A protein surface rich in long, polar side chains poses a chemical problem: its charges and amides are already well served by water, so a binder must replace that water with suitable partners while finding nonpolar surface to bury. The helical site considered here, on a Rap1a immunity protein domain-containing protein from Methylophaga sp., mixes such groups with tyrosines and aliphatic residues. The binder is a nanobody, and both chains are numbered sequentially, not by an antibody convention. Every structure and every effect on binding is a computer prediction, not a measurement.

Target sequence: MIGYTVSLDKICLLSLLIMPLTANSASTYSGDSLHKIYLEMRYLYQIGIDIHQRYDFSDPAQISACTFEVGHNATRAKNLIGATNRIEYPDKKALIASAWAVYACSNCKGETSACDSIPEQLKQIRNVIKEQRQTSEKD

Starting nanobody: QVQLVESGGALVQPGGSLRLSCAASGFIISEYLVRWYRQAPGKEREWVAGMLGGSSRTSYEDSVKGRFTISRDDARNTVYLQMNSLKPEDTAVYYCNVPEFDQYWGQGTQVTVSS

In silico complex, binder last:
Amino acid sequence: MIGYTVSLDKICLLSLLIMPLTANSASTYSGDSLHKIYLEMRYLYQIGIDIHQRYDFSDPAQISACTFEVGHNATRAKNLIGATNRIEYPDKKALIASAWAVYACSNCKGETSACDSIPEQLKQIRNVIKEQRQTSEKD
Amino acid sequence: QVQLVESGGALVQPGGSLRLSCAASGFIISEYLVRWYRQAPGKEREWVAGMLGGSSRTSYEDSVKGRFTISRDDARNTVYLQMNSLKPEDTAVYYCNVPEFDQYWGQGTQVTVSS
């Protein structure tokens, strides 16, 4: 199989036109807040897929052991959901849904399927961050 | 382009040691969860070890705990699996994988533990 190459093909080098620095630039949407949201989602996703690998959530004793290990991350996931509600983003509903998916994925009672959509959601966030950096570099 | 290349597999006697490498290109491997898996002939691929991105937190399947150590060299963009006290049941093809890029698997590296 020749599929060793990940498709990051949507990382565009959009050069070119200087975009007008209208309200978007004046509001100074810093990539900093979105970058932090991205990093937090990635971290909690990694926790979620790790615990789903190591624990059998059909066993109450293993749910308890899982919760002892990572249950403190529930506050981080709720803070992440709050952060997605406060940030400007092209498809805000999708971003908020991604944070809820991450919360479900990183929960010791969650279904493994809650994790399935998150890699594509993270990819979309990376694309937005990349586009914002290209626009900022032209300023 | 994302690529992962496993190397370091060899034939070794029981009790011996090997270090496997998972060299990454196209992304910064230290930012991602990396897992080692192995697959013996006629068996399902099984998880062996994992290392969280952005941290030194590691986890191991019970049968390798204390014998195998996962580590990372950020300057070389490479993850390692140090395998000590090897047993015949460790014989398998070993693969690394990043679950965020779960469609990409290398050819693996063959480890054979035999007298």

In the starting model, the binder's CDR1 lies against the target's Arg42, Gln46 and Ile49. CDR2 meets Gln46, Asp50, Arg54 and Glu69, while CDR3 reaches Ile49, Leu122 and Arg126. Each step alters the running best and is compared with it.

Step 1 combines Tyr32→Phe in CDR1 with Pro99→Leu in CDR3. The tyrosine rests on the target's Arg42, and the proline on its Ile49. Predicted affinity is higher, and the variant becomes the running best. Phe32 stays on Arg42, while Leu99 covers Tyr45 as well as Ile49. The pose shifts: the binder's Tyr37 gains a hydrogen bond to the target's Gln53, and its Phe101 settles on Leu122 and Lys123, though its Arg35 loses a bond to the Ile49 backbone. Added nonpolar burial may explain the gain, but this step cannot apportion credit between the substitutions.

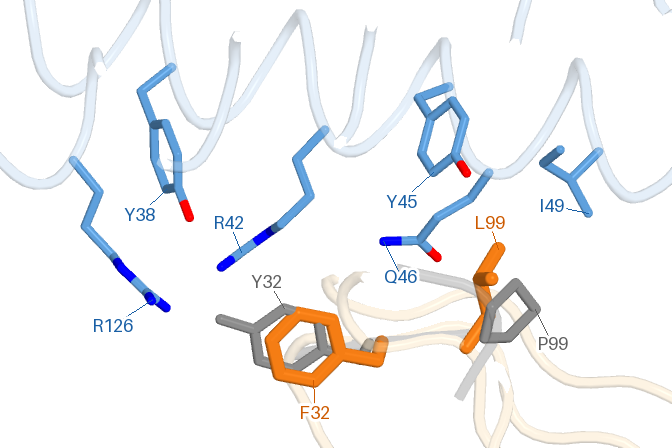
Tyr32→Phe and Pro99→Leu near the target's Arg42, Tyr45 and Ile49, with old side chains gray, new ones orange and target residues blue. Only one of the repeated predictions is pictured each time, with dashes for its possible hydrogen bonds; the text counts only contacts that most of the models share.

Step 2 makes Val34→Met in CDR1, where the valine has no persistent contact with the target. Predicted affinity is far lower, and the complex can no longer be modelled reliably. Contacts do not explain this. The position usually points into a nanobody's core, so a longer side chain may disturb the loop's support.

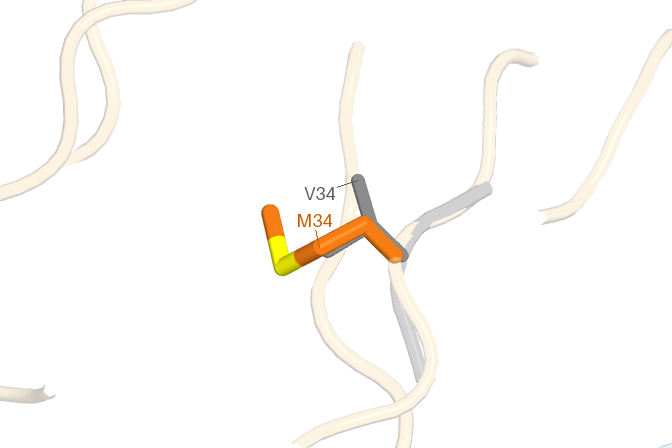
Val34→Met laid onto the earlier pose, with no target residue near enough to draw.

Step 3, Phe32→Tyr, restores the hydroxyl to the CDR1 ring lying on the target's Arg42. The result is a much lower predicted affinity and no dependable pose. Tyrosine was accommodated in the starting design, so the hydroxyl may be unwelcome specifically in the shifted arrangement with Leu99.

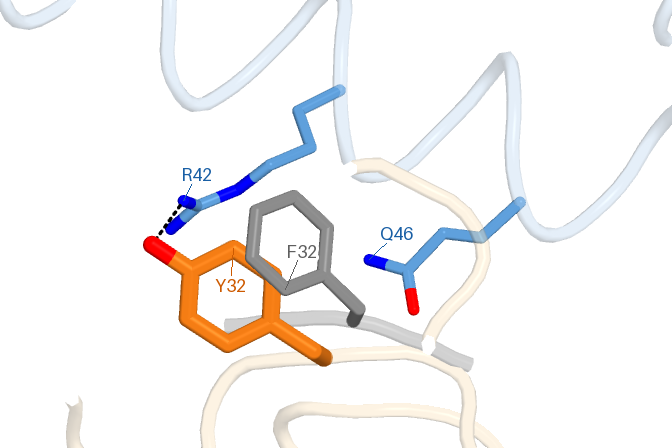
Phe32→Tyr beside the target's Arg42 and Gln46.

In step 4 the substitution is Leu33→Gly in CDR1. The leucine leans on the target's Gln46 and also makes a backbone hydrogen bond to it. Predicted affinity falls steeply, leaving the binder's placement uncertain. Glycine could still offer the backbone bond, so the likelier causes are lost packing and a floppier loop.

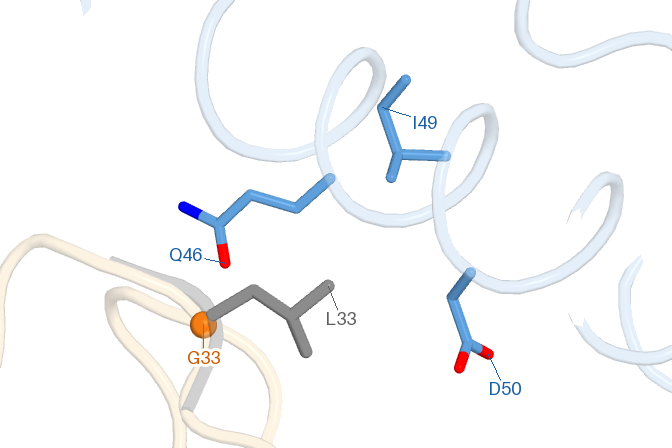
Leu33→Gly laid onto the earlier pose, near the target's Gln46, Ile49 and Asp50.

Step 5 tests Phe101→Gly in CDR3, removing a ring that lies across the target's Leu122, Lys123 and Arg126. The variant is far lower in predicted affinity, and no convincing complex emerges. This patch probably needs a side chain long enough to reach it.

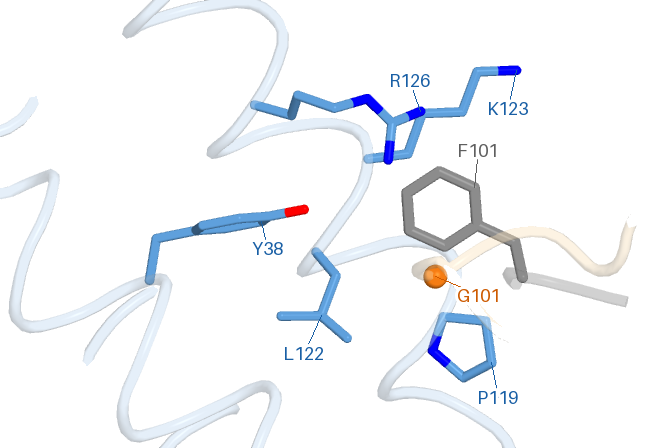
Phe101→Gly with the target's Tyr38, Pro119, Leu122, Lys123 and Arg126.

Step 6 pairs Glu31→Phe in CDR1 with Arg57→Tyr in CDR2. The glutamate forms a salt bridge with the target's Arg42 and a backbone hydrogen bond to Gln46. The arginine pairs with the target's Glu69 but sits near the like charge of Arg54. Predicted affinity is essentially unchanged, and neither substitution is kept. Tyr57 contacts Ile47 and hydrogen bonds to Asp50, Arg54 and Glu69, whereas Phe31 only grazes Arg42 and Gln46, and the binder's Phe32 leaves Arg42. Gains in one loop may offset losses in the other, but the two effects are not separated.

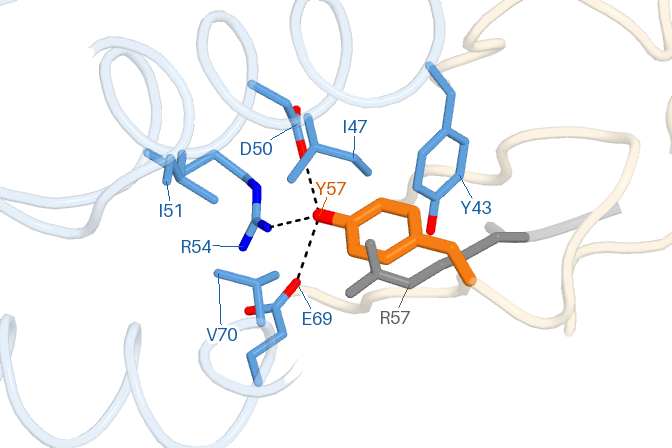
Arg57→Tyr among the target's Ile47, Asp50, Arg54 and Glu69.

Step 7 introduces Gly53→Lys in CDR2, where the glycine's backbone hydrogen bonds to the target's Gln46. Predicted affinity is much lower, with no trustworthy pose. A long, positive side chain may be hard to house so close to the helix and its Arg42.

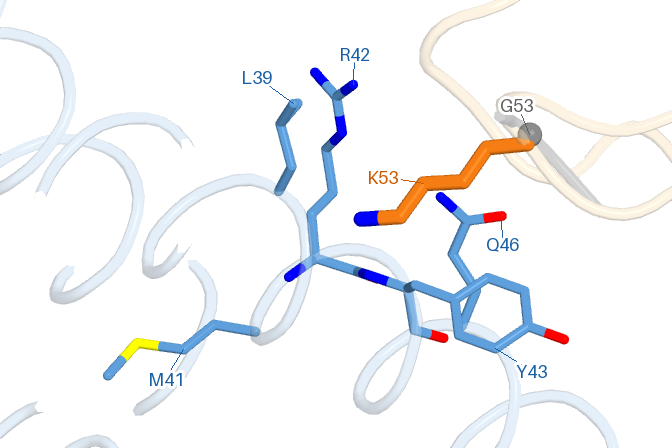
Gly53→Lys laid onto the earlier pose, near the target's Arg42, Tyr43 and Gln46.

Step 8 makes Ser55→Asn in CDR2, at a serine that just brushes the target's Tyr43. Predicted affinity stays about level, so serine remains. The asparagine does lie against Tyr43 and hydrogen bond to it, but an exposed bond of this kind may be worth little more than the bonds to water it replaces.

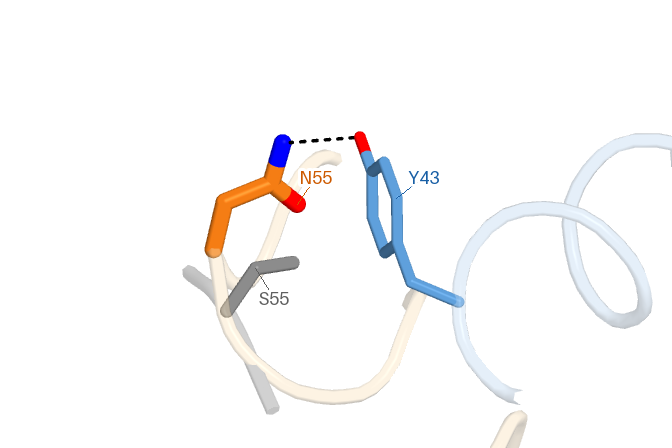
Ser55→Asn beside the target's Tyr43.

Step 9 tries Gly53→Pro, again replacing the glycine whose backbone bonds to the target's Gln46. Predicted affinity is higher, and this design takes over as the running best. The proline sits against the target's Tyr43. Contacts around Gln46 are redistributed: the binder's Leu99 gains packing and a backbone hydrogen bond there, while Glu31, Leu33 and Leu52 give up contacts with it. Unlike lysine, proline is compact and uncharged, and it probably both suits the aromatic neighbour and stiffens CDR2.

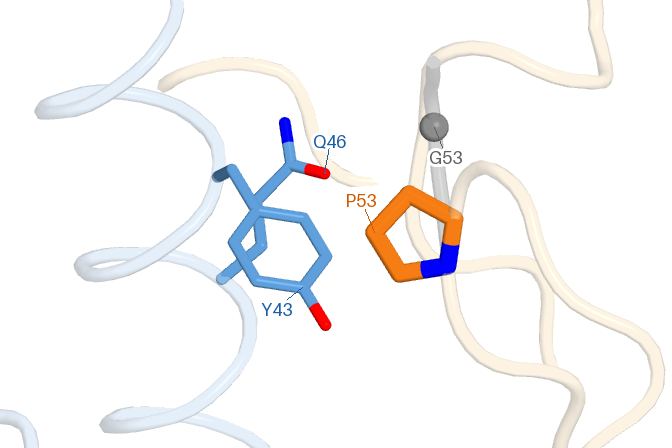
Gly53→Pro with the target's Tyr43 and Gln46.

In step 10, Ser59→Tyr replaces a CDR2 serine that touches and hydrogen bonds to the target's Arg54. A far lower predicted affinity follows, and the pose becomes unreliable. The ring is probably too bulky for a space that a small hydroxyl side chain serves well.

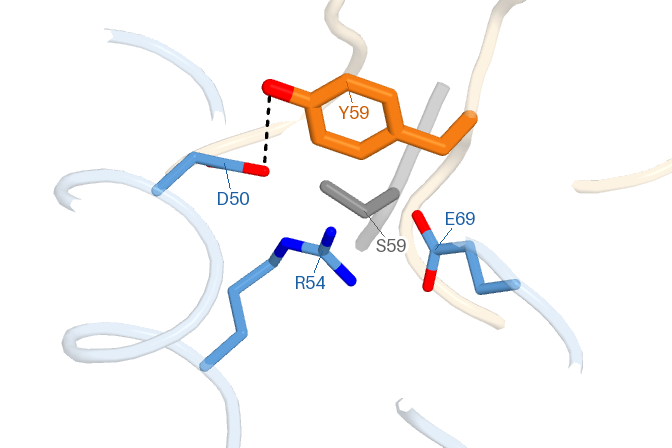
Ser59→Tyr near the target's Asp50, Arg54 and Glu69.

Step 11 is Leu33→Arg. In the running best, this leucine lies on the target's Asp50 and bonds through its backbone to Gln46. Predicted affinity drops sharply, and the model finds no secure placement. Although arginine might in principle pair with Asp50, this result and the glycine variant together suggest that the position needs moderate, nonpolar bulk.

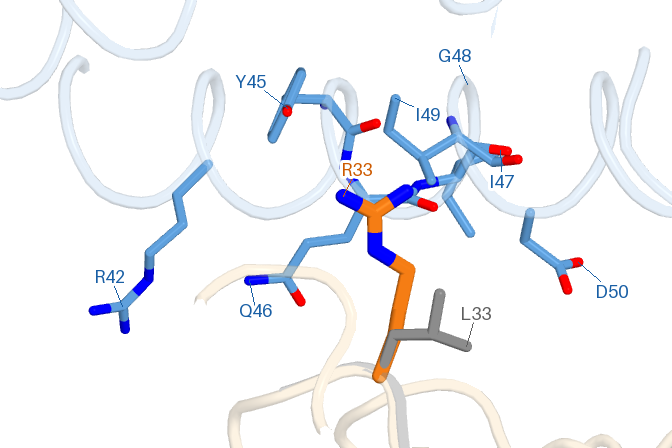
Leu33→Arg laid onto the earlier pose, near the target's Gln46, Ile49 and Asp50.

Step 12 makes Pro53→Glu, exchanging the ring that rests on the target's Tyr43. Predicted affinity is far lower. The glutamate still touches Tyr43, but the binder's framework Trp47 loses contact with the target's Gln53. Since glycine and proline are accommodated here, while long side chains of either charge are not, the position appears to favor compact, neutral residues.

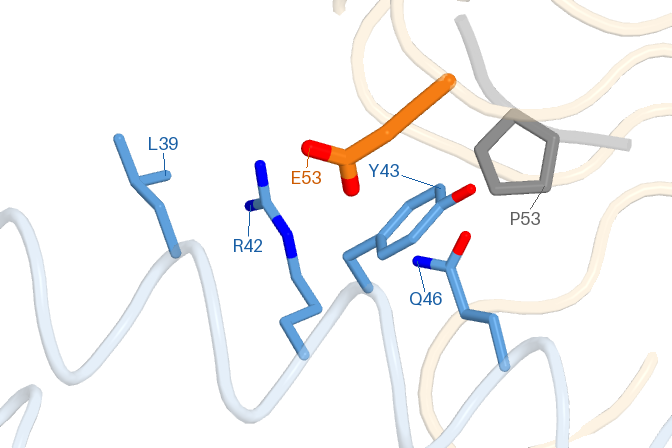
Pro53→Glu with the target's Arg42, Tyr43 and Gln46.

Step 13 tests Phe101→Glu. The phenylalanine now contacts the target's Tyr38, Arg42, Pro119, Leu122, Lys123 and Arg126. The variant has higher predicted affinity and is carried forward as the running best. Glu101 retains packing against Tyr38, Pro119, Leu122 and Lys123, hydrogen bonds to Tyr38, and takes over the salt bridge to Arg126 from the binder's Glu100. Glutamate seems to supply the reach that glycine lacks, along with a charge suited to this basic patch.

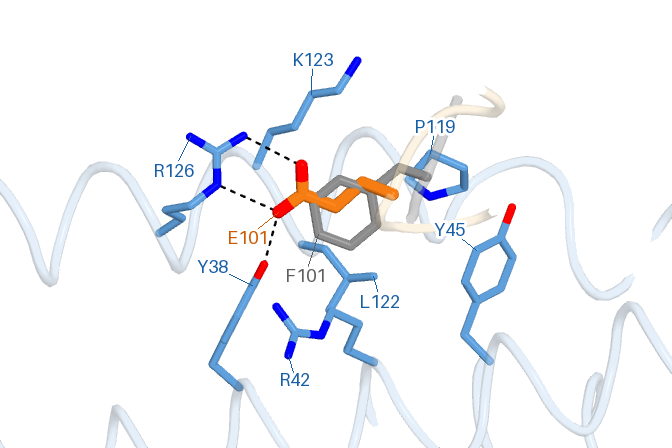
Phe101→Glu among the target's Tyr38, Pro119, Leu122, Lys123 and Arg126.

Step 14, Leu99→Pro, restores the starting residue in place of a leucine that covers the target's Tyr45, Gln46 and Ile49 and makes a backbone hydrogen bond to Gln46. Predicted affinity is much lower. Proline retains only the Ile49 contact, and the neighbouring binder residue, Glu100, also loses its backbone bond to Gln46. With less reach and no backbone NH, proline probably compromises both packing and hydrogen bonding. Leucine therefore matters in its own right, at least in this background.

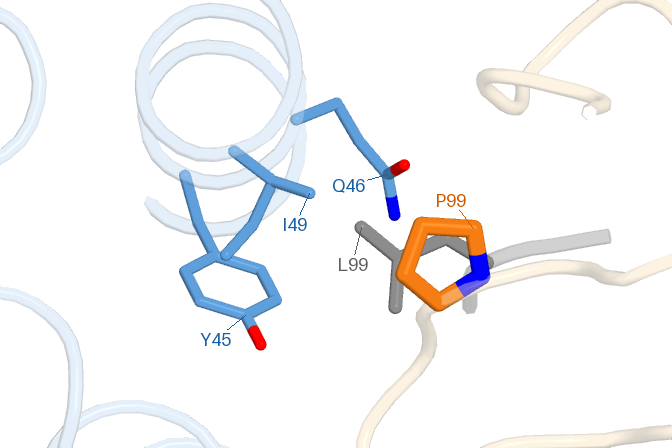
Leu99→Pro against the target's Tyr45, Gln46 and Ile49.

Step 15 makes Ile28→Thr at a CDR1 position with no lasting target contact. Predicted affinity hardly moves, and isoleucine stays. The threonine is likewise clear of the target, which probably explains the indifference. Elsewhere, the binder's Arg57 gains a hydrogen bond to the backbone of the target's Glu69, to no evident benefit.

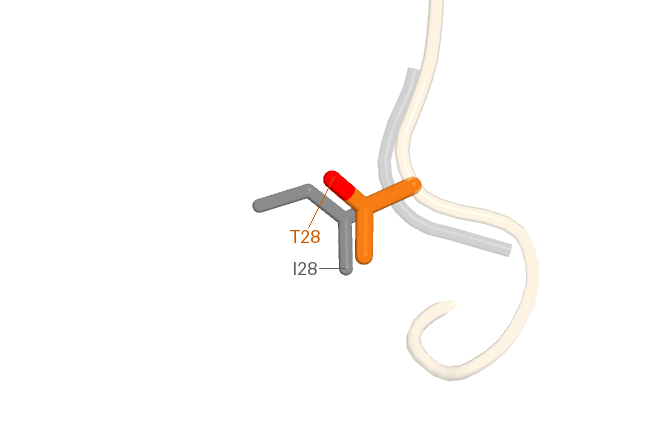
Ile28→Thr, with no target residue near enough to draw.

Step 16 introduces Ser56→Asp in CDR2, where the serine also stands away from the target. There is little change in predicted affinity, and the running best stands. The aspartate finds no steady partner and presumably faces solvent, although the same extra bond from the binder's Arg57 appears.

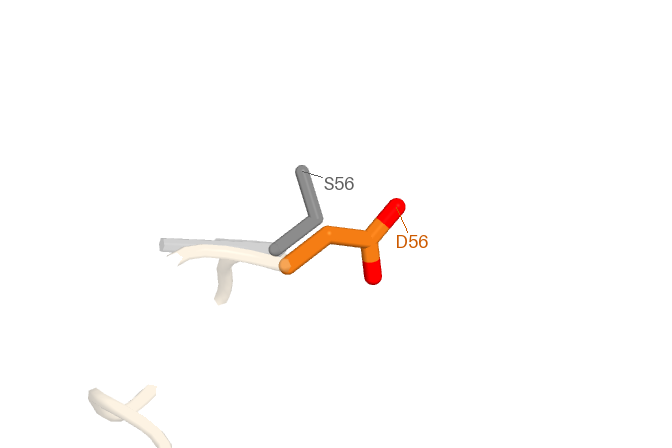
Ser56→Asp, with no target residue close enough to show.

The best design overall is the one from step 13, carrying Tyr32→Phe, Gly53→Pro, Pro99→Leu and Phe101→Glu. Its predicted affinity is far higher than that of the starting nanobody, and its interface is modelled with confidence.

Final nanobody: QVQLVESGGALVQPGGSLRLSCAASGFIISEFLVRWYRQAPGKEREWVAGMLPGSSRTSYEDSVKGRFTISRDDARNTVYLQMNSLKPEDTAVYYCNVLEEDQYWGQGTQVTVSS

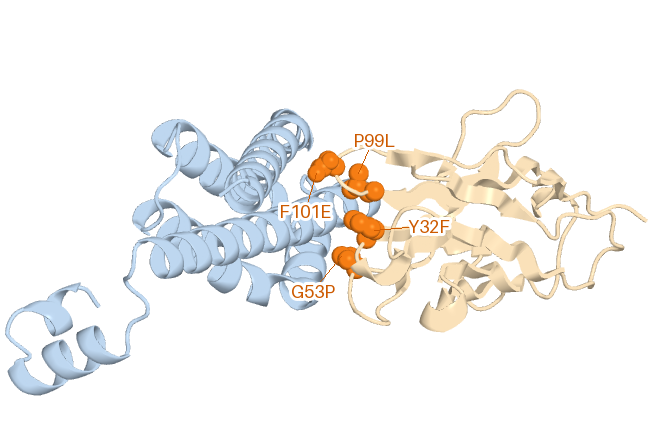
The whole final complex, with the target pale blue, the binder pale orange and side chains that differ from the start as orange spheres.

Against this target, the predictions favor a nonpolar centre bordered by matched polar groups. The binder's Leu99 covers the target's Tyr45 and Ile49, Leu33 lies on Gln46 and Asp50, Phe32 rests on Arg42, and a compact Pro53 meets Tyr43. The backbone at binder positions 33, 99 and 100 hydrogen bonds to the target's Gln46. At the border, binder position 101 does best with glutamate, which reaches the target's Tyr38 and Arg126, and position 59 with a small serine beside Arg54. Salt bridges from the binder's Glu31, Arg57 and Asp102 to the target's Arg42, Glu69 and Lys123 complete the modelled rim, though none is tested alone.

The predictions disfavor glycine at binder positions 33 and 101, long charged side chains at 33 and 53, proline at 99, tyrosine at 32 alongside Leu99, and the added bulk of methionine at 34 or tyrosine at 59. The polar substitutions tried at the peripheral positions 28, 55 and 56 are tolerated but bring no predicted gain.